Biochemist: What surface does this minibinder cover on its target, a CMP/dCMP-type deaminase domain-containing protein from Actinomycetes?

The target sequence is MSDLEHLSLAVELAYRCPPSASAFSVGAVLARPDGPVLARGFSRGEQPQDHAEEVALRHAPGDLDGVTVYSSLEPCGRRASRPRTCAELIVAAGIRRVVYAWEEPSLFVEGRGAEVLRAAGVEVLVVDSLAARARAANAHLLTD

The starting binder is MKKRILRAIKEHPEEVLDNLRDEGYEDLAEEIKPFAEIYQKGKTPSPEYIEEILNKAKGVWPFH

Modelled complex:
Amino acid sequence: MSDLEHLSLAVELAYRCPPSASAFSVGAVLARPDGPVLARGFSRGEQPQDHAEEVALRHAPGDLDGVTVYSSLEPCGRRASRPRTCAELIVAAGIRRVVYAWEEPSLFVEGRGAEVLRAAGVEVLVVDSLAARARAANAHLLTD
Amino acid sequence: MKKRILRAIKEHPEEVLDNLRDEGYEDLAEEIKPFAEIYQKGKTPSPEYIEEILNKAKGVWPFH
């Protein structure tokens, strides 16, 4: 499967999240280039506070060399009290490549996930063609 | 955004408080708790109190 196909699967996983009035619905896939899906996850998939990336990492094989994370939303780079954001968990796992469909159009937010990832030498790619589908999973959070 | 935040606090206060605490906004969670309890008692907070709470909440909304 290509990057686009893996990312499309991650975006569709966002639609399987338990509903939330306050938190984003995100899907994530782990795979090597042109390889099979190695692990997957979605927000709130196993525990109420689960992030998609941590669920996918929980089910990942022990060897993550050459693995890409595909996420429907930019991994979080901001948490006020936690020692590790999702971006930091990805770095700690030894993952060197992240592809995502959409980033929240937020105000000037320092320490964004992409910045954390790039500072650690992780390659970050954004695939805009899937952004509208990824946003649609979260429409109830984005409009008044 | 504020209308959706207010609805979430009114209809899902425990979810909102849990998410605030999980993301390290303990002080804001303690501020929002008595605000949400006013609605649970069948009352309505003052417009000024509503605006104060919503301005604080929108700075951290939504959660990951």

Structural biologist: Mostly loops, including the target's S20 to F24 and R78 to S81, along with its tail, H140 to D144. The binder's last residue, H64, sits against target H51, L73 and C76. All structures and binding effects here are predictions, not measurements.

Biochemist: Is this binder improved by E23R?

Structural biologist: It appears not; predicted binding hardly changes. E23, in the binder's second helix, only grazes target R79 to S81. Arginine packs and hydrogen-bonds with target R78 and forms a salt bridge with E104. Why that brings no gain is unclear. The starting design remains the parent sequence.

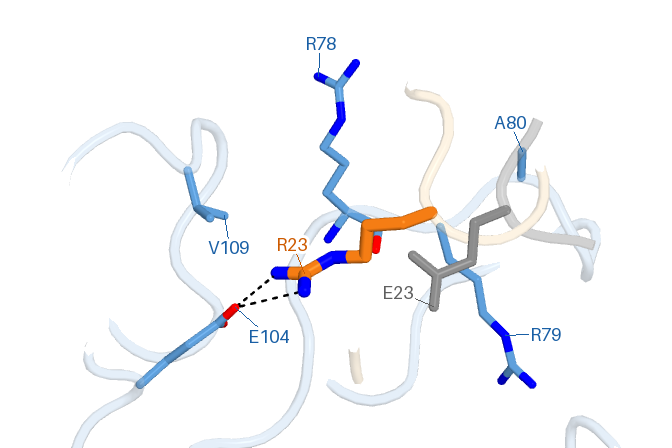
E23R near target R78 and E104, with the old side chain gray, the new one orange and target residues blue. In every panel, a dashed line is a polar contact in that particular model; only those that persist from model to model count as bonds in the text.

Biochemist: Should I expect A8K with E23Q to leave binding intact, or change it?

Structural biologist: Change it, for the worse, by prediction, and no reliable pose emerges. A8, in the binder's first helix, rests on target A21, where a long, charged lysine may not fit. Glutamine's share in the loss can't be separated.

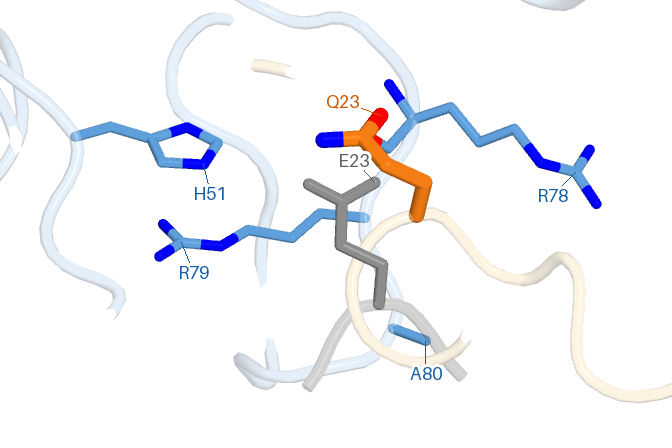
E23Q near target R78, R79 and A80.

Biochemist: Does E15R hurt binding?

Structural biologist: Yes, it is predicted to, and the binder's placement becomes uncertain. E15, in the second helix, hydrogen-bonds to target S20, S22 and the A21 backbone. Arginine is a longer side chain that donates hydrogen bonds, probably a poor substitute for an acceptor here.

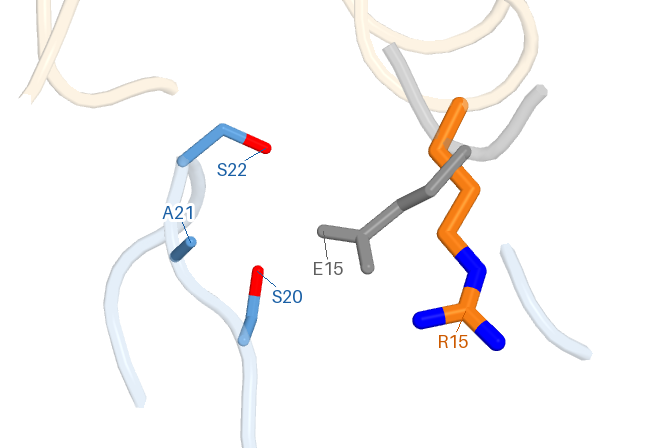
E15R beside target S20, A21 and S22.

Biochemist: Is the binder improved by E15D?

Structural biologist: It appears so; predicted binding is better. Aspartate keeps glutamate's hydrogen bonds, adds one to the target's S22 backbone and packs on S20. The same charge on a shorter side chain seems to fit this loop more closely. Binder H64 also gains a backbone hydrogen bond to target H51. This becomes the parent sequence.

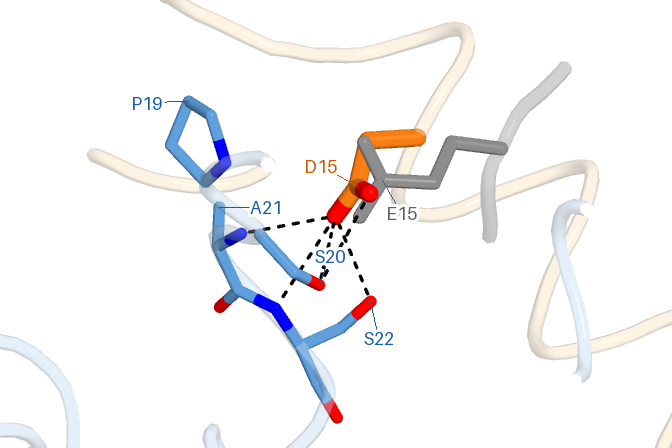
E15D beside target S20, A21 and S22.

Biochemist: Would D15E with F63H leave binding intact, or change it?

Structural biologist: Predicted binding becomes far worse, with no trustworthy pose. D15E undoes the previous gain, while F63H puts a polar ring where the binder's backbone pairs with target S22 and F24. Glutamate supported a pose before, so I suspect the histidine, though it isn't tested alone.

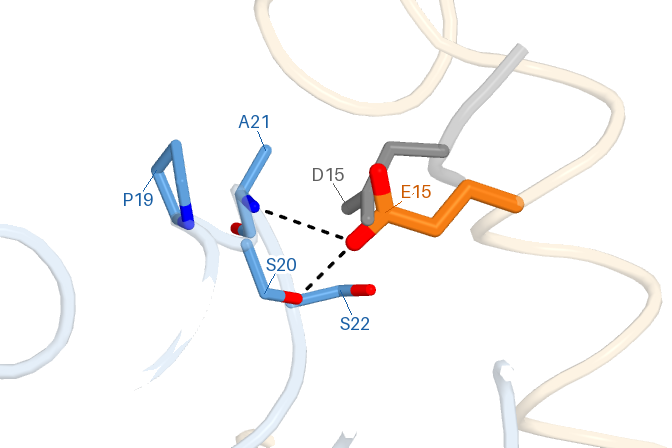
D15E beside target S20, A21 and S22.

Biochemist: Do M1P, E23S and F63I together hurt binding?

Structural biologist: No, they are predicted to help greatly. At the binder's N-terminus, proline packs on target L142, replacing methionine's backbone hydrogen bond to D144, which binder K3 now engages. S23 only brushes the target's R78 loop. I63 keeps the backbone pairing with target S22 and F24 and adds packing on S22; its branched side chain may favor that extended backbone. No single edit can take the credit, and all three join the parent sequence.

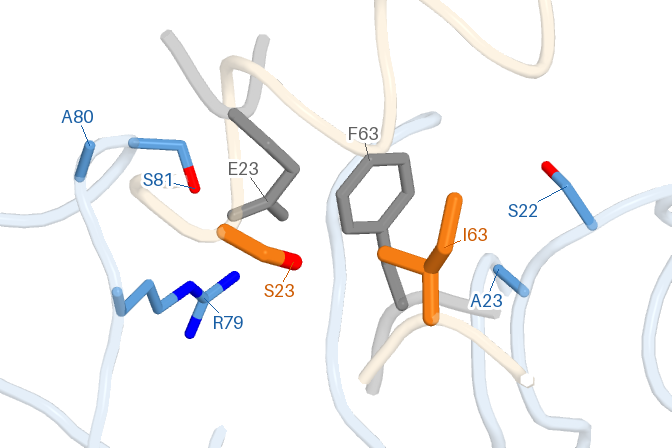
F63I and E23S with target S22, A23 and R79 to S81.

Biochemist: Is the binder improved by K2E, G59V and I63L?

Structural biologist: It appears not; predicted binding worsens sharply. Binder K2 loses its backbone hydrogen bond to target D144, perhaps because glutamate repels that acid. G59, in the fourth helix, trades a backbone hydrogen bond to target S106 for valine's packing on F108. L63 keeps isoleucine's contacts, but binder P1 leaves target L142.

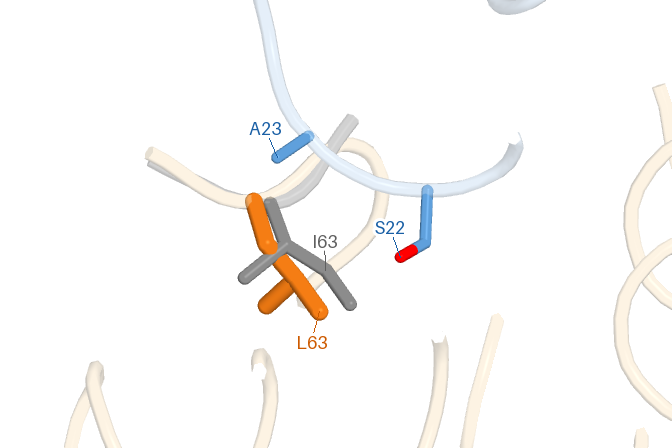
I63L beside target S22 and A23.

Biochemist: Should I expect P1M, L17I and I63L to leave binding intact?

Structural biologist: No, expect it to be far worse. M1 swaps packing on target L142 for a backbone hydrogen bond to D144. Binder position 17 has no steady target contact either way, and L63 again keeps its contacts. Both leucine designs lose the bond between binder H64 and target H51, but the contacts don't identify a culprit.

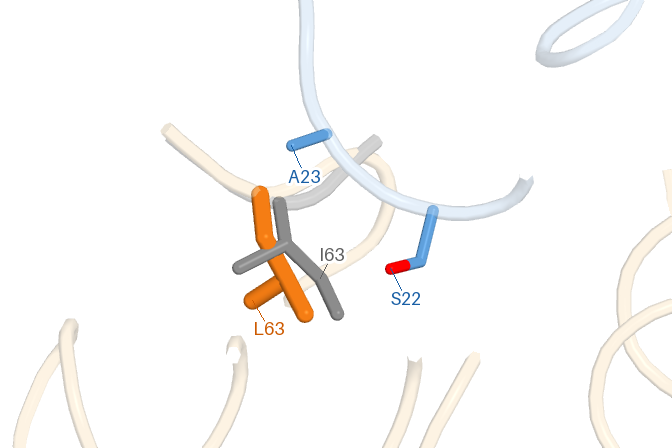
I63L with target S22 and A23.

Biochemist: Do P1M, V16D and Y25H hurt binding?

Structural biologist: Yes, badly, according to the prediction, which settles on no pose. The edits replace binder P1, which packs on target L142, and Y25, which packs on R78. Binder V16 hardly meets the target, so a charge there might instead disturb the binder's own fold.

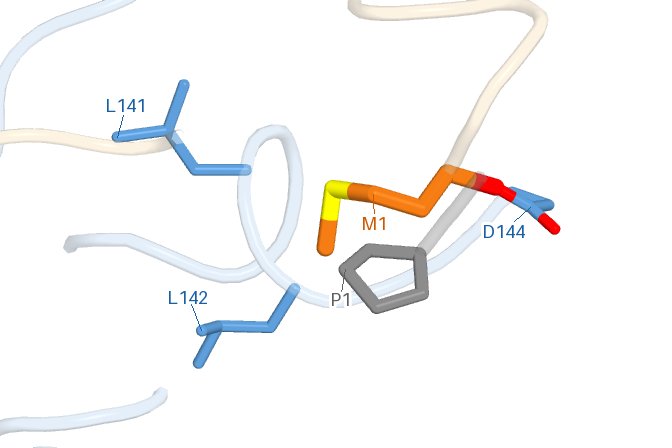
P1M near target L141, L142 and D144.

Biochemist: Is the binder improved by P1G, G24P and P62N?

Structural biologist: It appears not; predicted binding is far worse and the pose unreliable. Glycine has no side chain to offer target L142. Proline could distort the loop where binder G24's backbone bonds to target R78. Asparagine is a polar replacement for binder P62, which lies against the hydrophobic target residues F24, L141 and L142. Any of these could contribute.

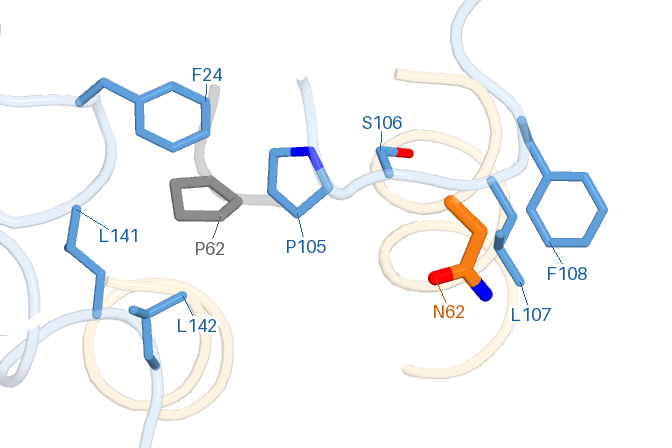
P62N near target F24, L141 and L142, with the variant laid onto the parent sequence's pose.

Biochemist: Would K3Y leave binding intact, or change it?

Structural biologist: Change it, much for the worse, in the prediction. Binder K3 packs on target D144 and bonds to it through the backbone, whereas tyrosine scarcely reaches it. Binder P1 and K2 also lose contacts with the target's tail. A positive charge near that acidic end may help hold the whole N-terminus in place.

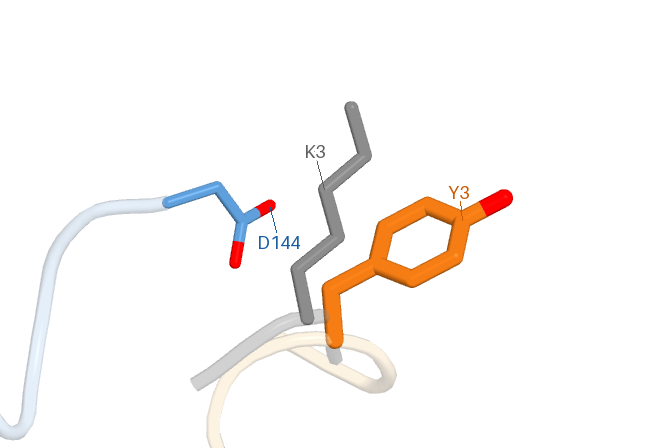
K3Y beside target D144.

Biochemist: Do P62Y and H64Q hurt binding?

Structural biologist: Yes, the predicted loss is large, and no dependable pose remains. Binder H64 packs among target F24, L73, P75 and C76, hydrogen-bonds to E104 and bonds through its backbone to H51. Glutamine can hydrogen-bond but lacks the flat ring, and tyrosine may crowd P62's hydrophobic patch.

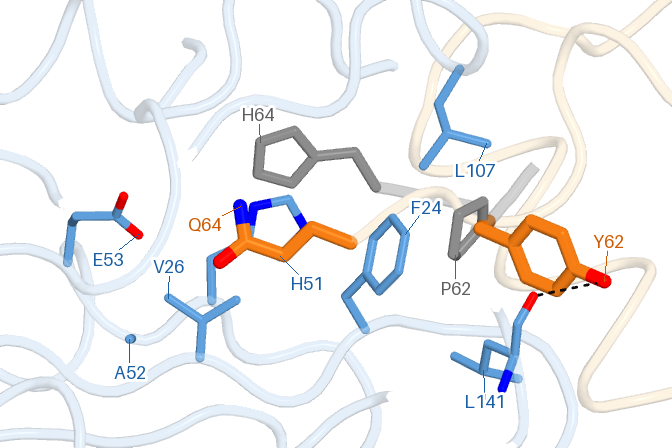
H64Q and P62Y near target F24, H51 and L141.

Biochemist: Is the binder improved by P62Y with H64R?

Structural biologist: It appears not; predicted binding is again far worse, without a clear pose. Arginine might pair with target E104, but could be too long for histidine's pocket. Both designs contain P62Y, so neither shows that H64 is irreplaceable.

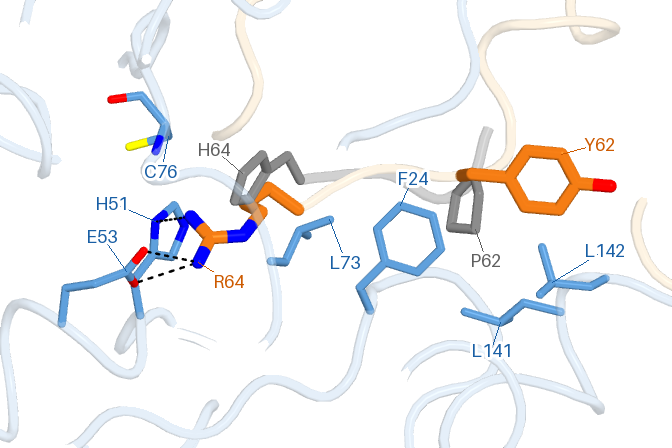
H64R and P62Y near target F24, H51, L73 and L141.

Biochemist: What should I expect of S23D, G59V and W61N: intact binding, or a change?

Structural biologist: A large predicted change for the worse, with the binder's position unresolved. W61, in the binder's final loop, packs on target S22 and L141 and hydrogen-bonds to the L141 backbone, a span asparagine probably can't cover. Valine may disturb binder G59's backbone bond to target S106, while position 23 has little contact to lose.

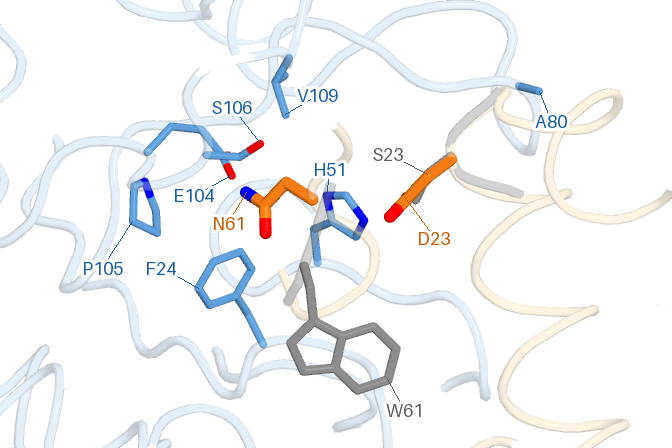
W61N and S23D with target F24, A80 and S106, the variant laid onto the parent sequence's pose.

Biochemist: Does W61M hurt binding?

Structural biologist: Yes, it is predicted to hurt severely. Methionine still packs on target S22 but loses both the packing and the hydrogen bond at L141, and the binder's N-terminus loses contacts with L142 and D144. Hydrophobicity alone seems insufficient without tryptophan's broad ring and its NH donor.

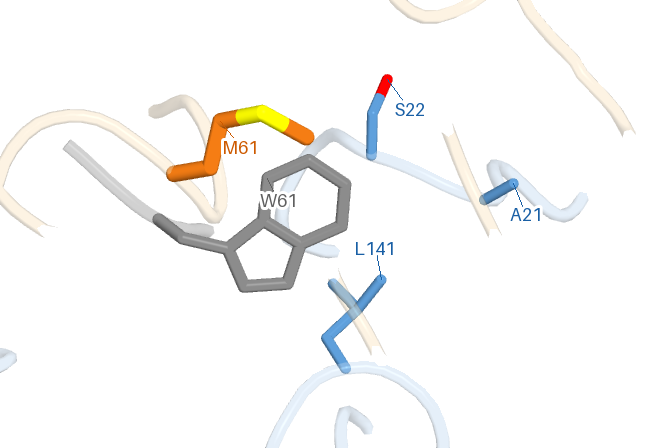
W61M near target S22 and L141.

Biochemist: Is the binder improved by D22N?

Structural biologist: It appears not; predicted binding falls steeply. Binder D22, in the second helix, hydrogen-bonds to target Q49, packs on Q49 and S81, and pairs its backbone with A80 and S81. Asparagine keeps only the Q49 packing, and binder G24 loses its bond to target R78. The side chains are similar in size, so the carboxylate probably matters.

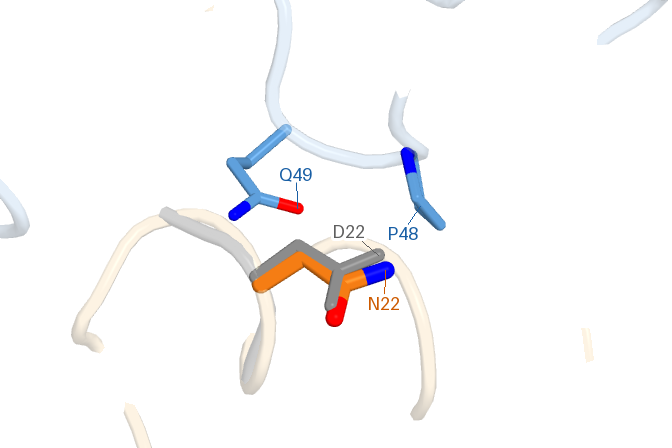
D22N beside target P48 and Q49, with the old binder laid onto the new pose.

Biochemist: Should I expect R4N with P34A to leave binding intact, or change it?

Structural biologist: Change it, for the better, by prediction. Binder R4 packs on target H140, L141 and T143. Asparagine gives that up but keeps the hydrogen bonds to T143 and D144 and adds one to the H140 backbone, so a short amide may suit this exposed backbone. Position 34, in the third helix, has no steady target contact, though alanine could steady the helix. Neither edit is isolated, and both are kept.

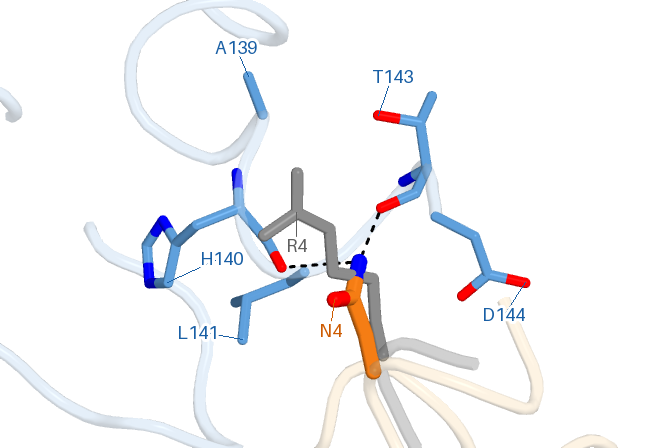
R4N beside target H140, L141, T143 and D144.

Biochemist: Which design is best overall?

Structural biologist: That one, carrying M1P, R4N, E15D, E23S, P34A and F63I. It has a confidently modelled interface and is predicted to bind far better than the start.

Its sequence is PKKNILRAIKEHPEDVLDNLRDSGYEDLAEEIKAFAEIYQKGKTPSPEYIEEILNKAKGVWPIH

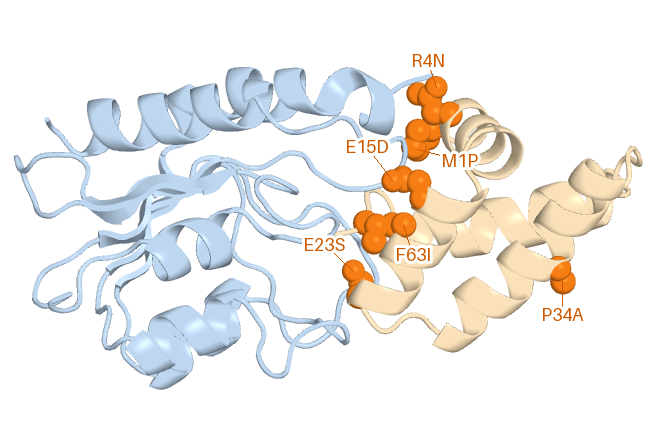
The final complex, with the target pale blue, the binder pale orange and side chains that differ from the start as orange spheres.

Biochemist: So what does this target want from a binder?

Structural biologist: The predictions favor a short acid at binder position 15 for the target's S20 to S22 loop, aspartate at 22 by target Q49, lysine at 3 beside target D144, and tryptophan at 61 bridging target S22 and L141. Single edits support each of these.

With evidence only from combined edits, they also favor proline at binder position 1 against target L142, asparagine at 4 for the tail's backbone, and glycines at 24 and 59 for backbone bonds. The binder's end does best with P62 on the hydrophobic patch, I63 pairing with the target's backbone and H64 in the pocket by target H51 and E104. Position 23 seems more forgiving.

They argue against arginine at 15, neutralizing D22, tyrosine at 3 and methionine at 61, and more tentatively against bulk at 8 or 62.